# Shaping a helical minibinder against a bacterial ethylene-forming enzyme

The starting design was a helical minibinder of 91 residues, set against the bacterial 2-oxoglutarate-dependent ethylene/succinate-forming enzyme. All structures and effects on binding described here were computed, not measured.

Target sequence: MHVQTVDYRSNDAPGHFVTSLRETGFAVLVNHPLPTALIGDIYRDWLDFFNGEAKQDYRFDPERQDGWFSTAVSETAKGSSIRDLKEFYHVFTWGRIPTELRDNALAYQEVASTLAAELLGWIEQCLPAEVTAGLSEPLSGMITASPNNLLRVLRYPPLSGDEAPGSLRAAAHEDINLITLLPAANAPGLEVRDRQGNWHAVSCEPGTMVVNVGDMLQEATAGWLPSTSHRVTNPTGEDARQSRISLPLFLHPRSEVVLSERHTADSYLNERLRELGIKK

Starting design: MSYEEIKEEMARLKRRFLEAIDRLESEEGRALFRDVFEEFAALMKEEFPGYHERLWPEIEGADLEGQMFAFAEAMIDLYRMLSIVLEAERR

Predicted structure:
Amino acid sequence: MHVQTVDYRSNDAPGHFVTSLRETGFAVLVNHPLPTALIGDIYRDWLDFFNGEAKQDYRFDPERQDGWFSTAVSETAKGSSIRDLKEFYHVFTWGRIPTELRDNALAYQEVASTLAAELLGWIEQCLPAEVTAGLSEPLSGMITASPNNLLRVLRYPPLSGDEAPGSLRAAAHEDINLITLLPAANAPGLEVRDRQGNWHAVSCEPGTMVVNVGDMLQEATAGWLPSTSHRVTNPTGEDARQSRISLPLFLHPRSEVVLSERHTADSYLNERLRELGIKK
Amino acid sequence: MSYEEIKEEMARLKRRFLEAIDRLESEEGRALFRDVFEEFAALMKEEFPGYHERLWPEIEGADLEGQMFAFAEAMIDLYRMLSIVLEAERR
């Protein structure tokens, strides 16, 4: 398994991008159109926010689920909690956003959503005709003005050195949404699992964009694109001693979107809830 | 329980969980977290046993802080799915 690095500016970018998604569920874009300065400003400003006290005014709302979440991890000297030691902010366009951070966060969501819509257009171009004929609307329309789109700003703290062997920054999972965009700050330990259960590192450089297929896009393409299990390993060396900001944008369909003959986005989630209620 | 009732119970547990996080240095805060954790585990075991079976081996093996983050992630994921489904049902 090999996740391709695709030059966004290349005339053959759509074909290579979709081939990488088809084979692995993932692709890496270089020369993507998102402004480097905006991404850099977001990294700097959100790190400053997490290091400051203003976050206490934006605590996670248990019902809306916008805002800042963390635990008091500074008192944990033993390495017994490292896999889940992080803090995050859930940015929804309708939610609370700190005043100083708002303009850049919304600008990022806008330009990243525009790129996502274009990439969904590339996917649609490359789908088999029978899959395309089954689409209820253009793939790009499924995420348009979706209140379910989520920018999750994660801060990974420096590792203490007490972490359990084999611990992870993010446990293995699949994304339930349509498509995910993640700017790569450094080769952050992203790994994807192949069909034999083996883990493969995703090589990406700072300034690139990682893109992956979610469960709802797998459903919308009748399984033609795979939603692939992935995880994030802990850094080593110098990188382990520094905080990192991770900035995934989860593009989620509007609830009423018809994904397939079997499911709307919300009926897909209802089926997942039903499955979770069945003991295996 | 109905999805609406489960969602309401999860919101109550999340509020108590956030309160416990603020006070973890005290015995009172740690006791509150234990109560919330046990109530959530019981709710998940009863209403979403498949989810419980997938997650609890990792959660049981984690220390307190790892249990708190894994617990929060589970509550966030399920609550969001319930919210979306229930909102769609009202349309």

The binder's helix 4 ran from an aromatic patch on the target (F60, F69, F88) to a target helix bearing L269, L273 and L276. Binder helix 1 lay along the target loop around P62, while the start of helix 3 hydrogen-bonded to the backbone of target L276. Each mutant carried two binder mutations and was compared with the parent, the best design up to that point.

## The target's leucines and aromatic patch

M68V with L78F, both in helix 4, ranked far worse than the starting design. V68 still met target T71, and F78 pressed against target L273 and L276, which the leucine had only grazed. Binder K14 lost its hydrogen bond to target Q65. The larger ring may have shifted the binder, though valine's poor fit to helices could also have mattered.

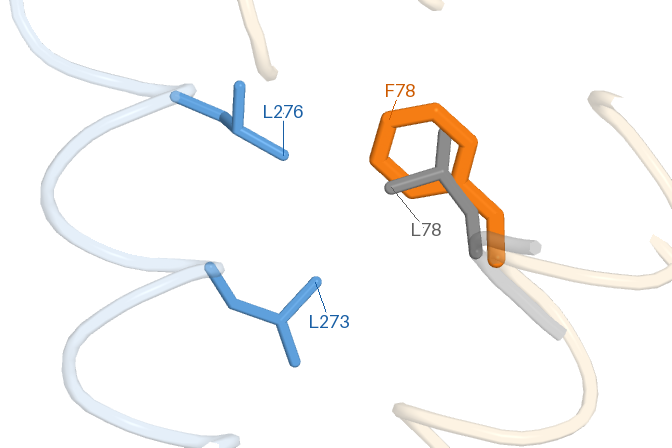
L78F beside target L273 and L276, with the old side chain in gray, the new one in orange and target residues in blue. Throughout, dashed lines are the polar contacts of just the one model drawn; the description keeps to bonds found in a majority of the models.

I76V with M81A greatly reduced predicted binding, and the mutant could not be placed reliably. In the parent's helix 4, I76 had rested on target F60 and F88, and M81 on target L269 and L273. Shortening both probably removed hydrophobic support from two patches at once.

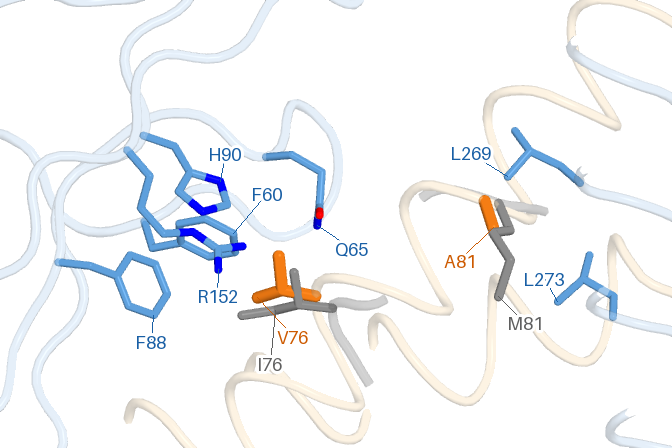
I76V and M81A with target F60, F88, L269 and L273.

The mutant carrying F48Y and E58R underperformed badly in silico. In the loop before helix 3, Y48 kept target L273 but lost L276, while R58 on helix 3 made a new contact with target A171. Salt bridges from binder R15 and E73 to target E63 and R152 disappeared. A hydroxyl may be unwelcome among the leucines, but the arginine could equally have disturbed the fit.

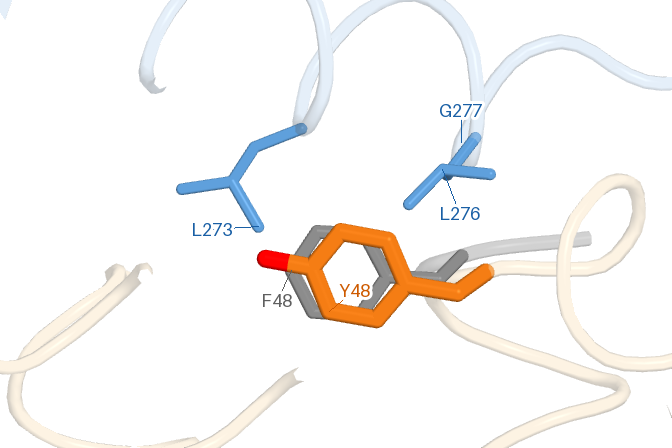
F48Y near target L273, L276 and G277.

F69H with R91N ranked far worse and left the binder's placement uncertain. Binder F69, in helix 4, had nestled against the target's own F69, T71 and K86, whereas the terminal R91 had only brushed target S255 and E256. That makes the histidine the likelier cause, although it was never tested alone.

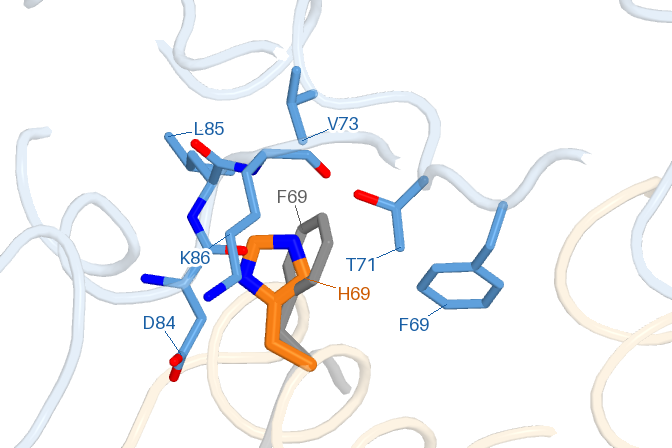
F69H, laid onto the parent's pose, with target F69, T71 and K86.

## Helix 1 and the target's P62 loop

Predicted binding was reduced by K14L with Y51W. Binder K14 had hydrogen-bonded to target Q65 and the backbone of P62; leucine offered only nonpolar contact with target F60 and P62. The salt bridge from binder R15 to target E63 also went. Since W51 in helix 3 preserved the tyrosine's contacts with target L276, the lost polar bonds are the more apparent explanation.

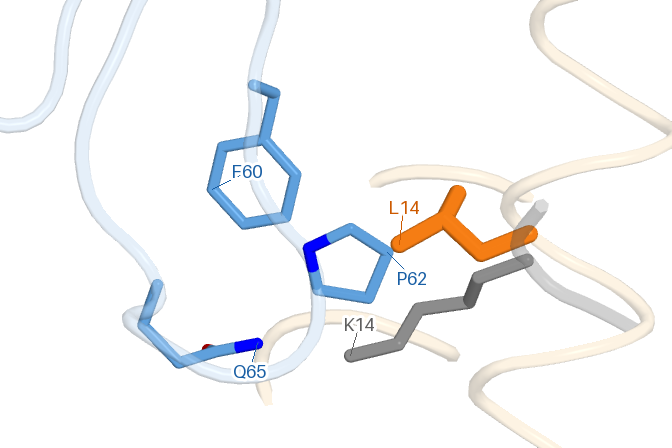
K14L facing target F60, P62 and Q65.

A11V with K14Q ranked better and became the new parent. V11 leaned on target E63, which alanine had scarcely reached. Q14 gave up the bond to the target's P62 backbone but still touched that proline and hydrogen-bonded to Q65. Helix 4 also gained contacts with target T71, H90 and D266, suggesting that the pair let the whole binder settle more closely.

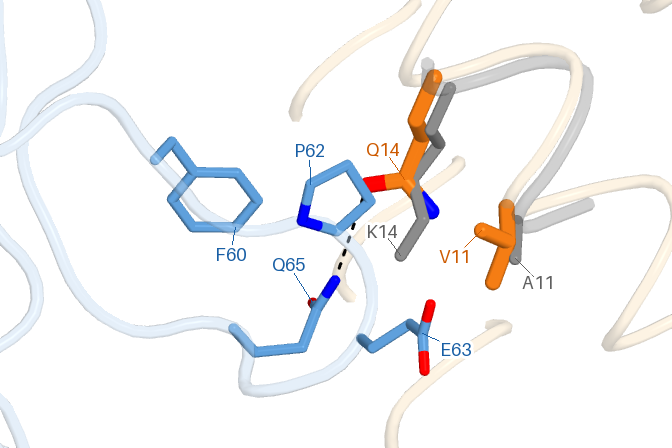
K14Q and A11V along target F60, P62, E63 and Q65.

## The face of helix 4

A72K with A88V was expected to reduce affinity sharply. Binder A72 had touched only target F69, while lysine extended to target F60 and F88 too. V88 stayed on target D266, and binder V85 lost target L273. Burying a charge among aromatic rings without an acidic partner is usually costly, and may have been so here.

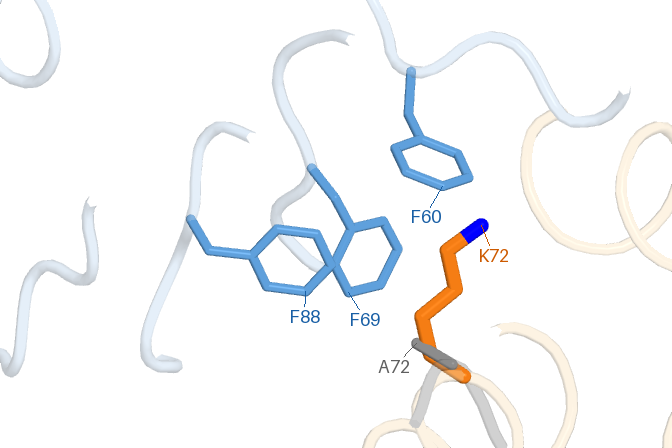
A72K among target F60, F69 and F88.

Pairing A72W with V85L gave a mutant that ranked worse. W72 reached the same target phenylalanines as the lysine had. L85 kept target N270 but exchanged L269 and L273 for D266, trading hydrophobic neighbours for an acidic one. Either that trade or crowding at position 72 could explain the decline.

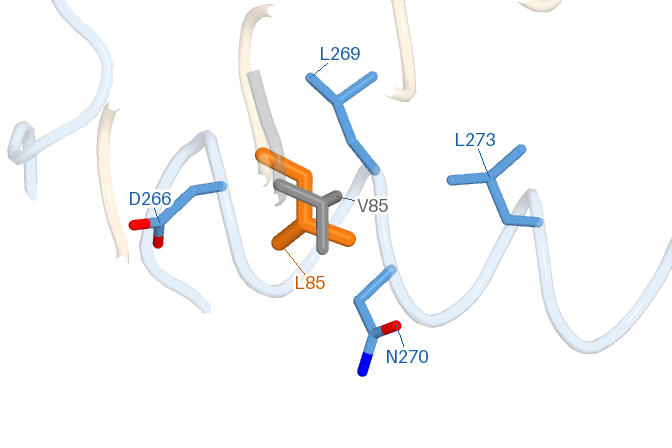
V85L with target D266, L269, N270 and L273.

## The target helix from N270 to L276

Y3I with Y51V strongly underperformed the parent in silico. Y3, early in helix 1, had hydrogen-bonded to target N270 and lain against L273; isoleucine hardly reached N270. V51 still touched target L276 but lost the backbone hydrogen bond to it, and the salt bridge from binder E73 to target R152 broke. The shorter side chains probably loosened the hold on this helix.

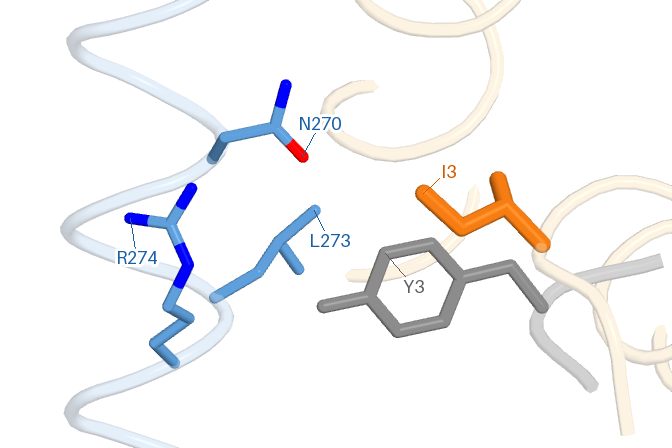
Y3I near target N270, L273 and R274.

With G50N and L82I, predicted binding improved, and both were carried forward. N50, in helix 3, retained glycine's backbone bond to target L276, while its side chain rested on that leucine and hydrogen-bonded to the backbone of target E275. I82 met target L273 as leucine had, and binder E46 gained a salt bridge to target K279. Asparagine suits the exposed backbone at a helix end, though its share of the gain was not isolated.

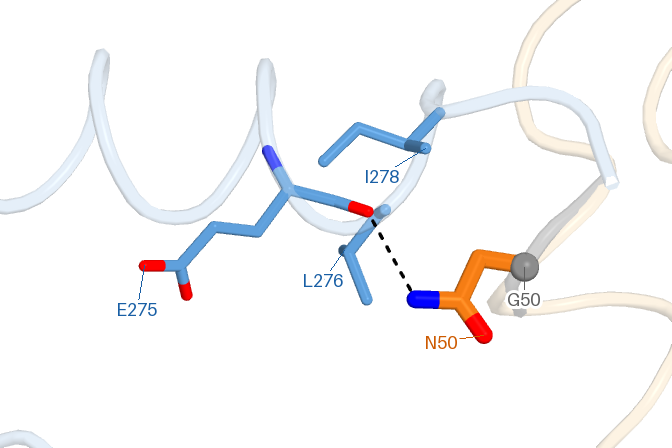
G50N beside target E275, L276 and I278.

## Across helices 1 and 4

Q14Y with V85L ranked far below the new parent. Y14 spread over target F60, P62 and F69 but lost the hydrogen bond to Q65, and binder L18 came away from target P62 and F69. L85 kept target N270 and lost L269. The tyrosine seems to have displaced a neighbour as well as sacrificing a polar bond.

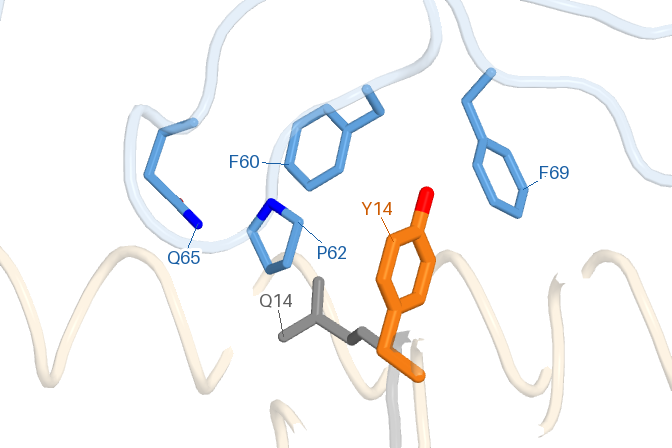
Q14Y with target F60, P62, Q65 and F69.

L24I with R80F outperformed the parent in silico and replaced it. R80 had lain against target F92 and L150 and bonded to the backbone of N148; phenylalanine instead sat among target N148, H252 and L269. In the loop after helix 1, I24 swapped a glancing touch of target V73 for firmer contact with target A72. Better nonpolar packing at either site may have helped, as may a new backbone hydrogen bond from binder L18 to target R59.

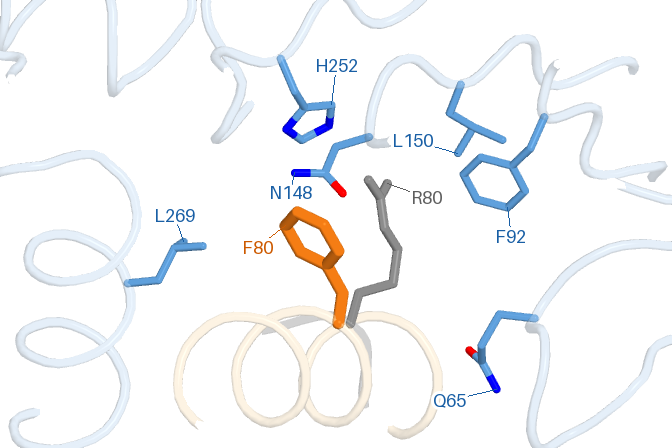
R80F among target F92, N148, L150, H252 and L269.

F69E with A74I left predicted binding essentially unchanged, so the parent stayed. E69 lost target F69 and F88 but kept T71 and formed a salt bridge with target K86. Binder position 74 made no lasting target contact before or after. The charge pair may have offset the lost aromatic packing, something a mostly neutral histidine could not offer.

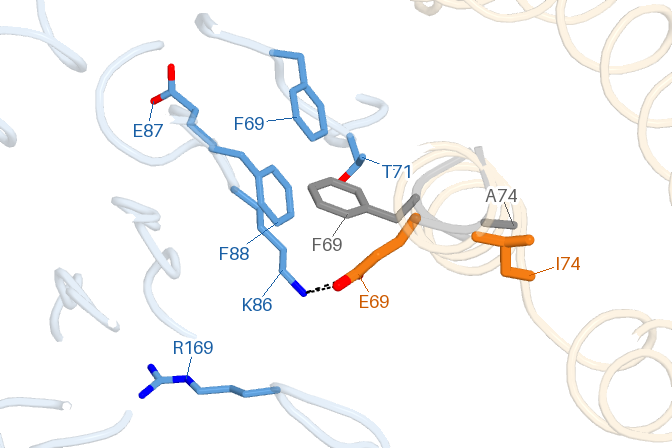
F69E and A74I with target F69, T71, K86 and F88.

## The rim of the interface

Y3Q with D22I, both in helix 1, was expected to reduce affinity. Q3 hydrogen-bonded to target N270 but gave up the tyrosine's contact with L273. I22 only skimmed target R59 and V73, where aspartate had formed a salt bridge with R59, and binder L18 lost its bond to that arginine too. Either the missing ring or the missing charge could be responsible.

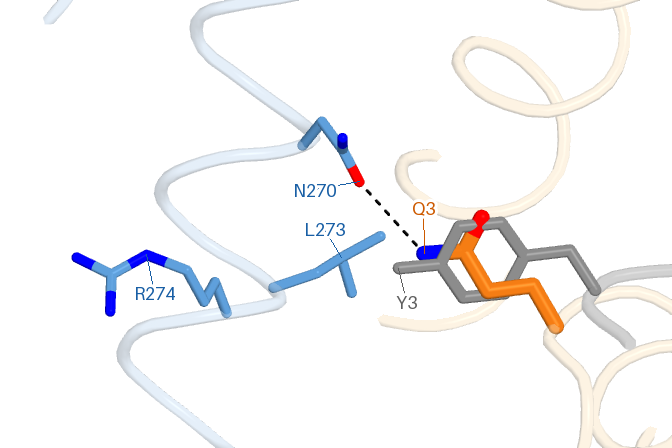
Y3Q near target N270, L273 and R274.

N50V with I82V ranked about level with the parent and was not kept. V50 lost the hydrogen bond to target E275 but held the backbone bond to L276 and added contact with target I278. V82 still reached target L273. Nonpolar contact at position 50 may therefore be able to stand in for the side-chain hydrogen bond.

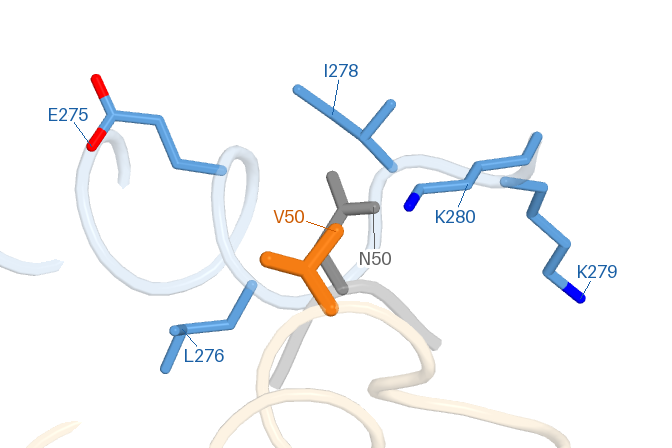
N50V beside target E275, L276 and I278.

Predicted binding fell steeply with Q14R and V85Y, and no dependable arrangement of the complex emerged. In the parent, Q14 had met target P62 and Q65, and V85 had touched target N270. The replacements may have been too bulky, but there were no reliable contacts to confirm this.

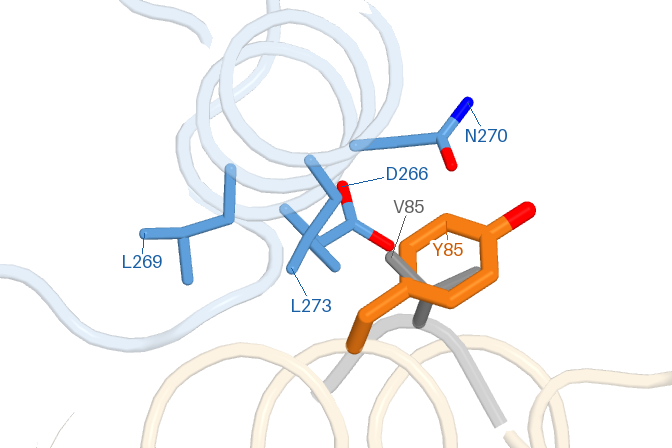
V85Y with target D266, L269, N270 and L273.

## The interface as a whole

The best design combined A11V, K14Q, L24I, G50N, R80F and L82I. It ranked far better than the start, and its interface was predicted with confidence.

Final design: MSYEEIKEEMVRLQRRFLEAIDRIESEEGRALFRDVFEEFAALMKEEFPNYHERLWPEIEGADLEGQMFAFAEAMIDLYFMISIVLEAERR

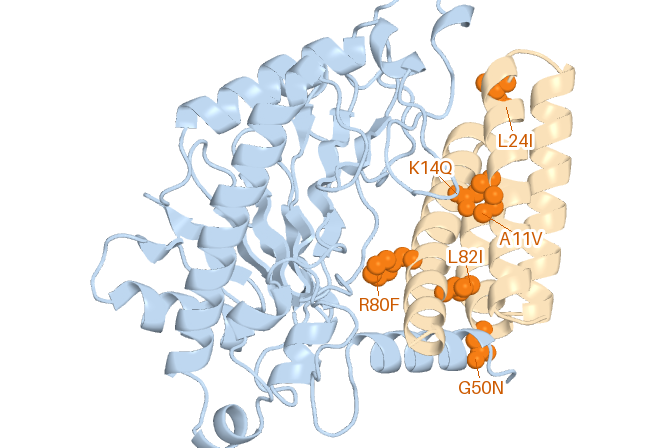
The final complex, with the target in pale blue, the binder in pale orange and side chains that differ from the start as orange spheres.

Because mutations came in pairs, preferences at single positions remain inferences. The predictions favor a largely hydrophobic helix 4, with I76 on the target's aromatic patch and F80, M81, I82 and I84 along target L269 and L273. They favor small residues at binder positions 72 and 85, where every mutant with a larger one ranked lower. Binder position 69 appears to accept either phenylalanine or a glutamate paired with target K86.

Around that core, the predictions favor binder Y3, F48 and Y51 against the target's leucine-rich helix, with asparagine or valine at position 50 and the backbone bonds to target L276 intact. On helix 1 they favor V11 together with Q14, which bonds to target Q65. They also favor keeping the salt bridges from binder R15, D22 and E73 to target E63, R59 and R152, respectively.

The changes to avoid, by the same predictions, are trimming binder I76 and M81 together, pushing a positive charge into the aromatic patch, and putting leucine, tyrosine or arginine at position 14. Larger side chains often touched more of the target in mutants that nonetheless ranked worse, so each new contact needs weighing against those it displaces.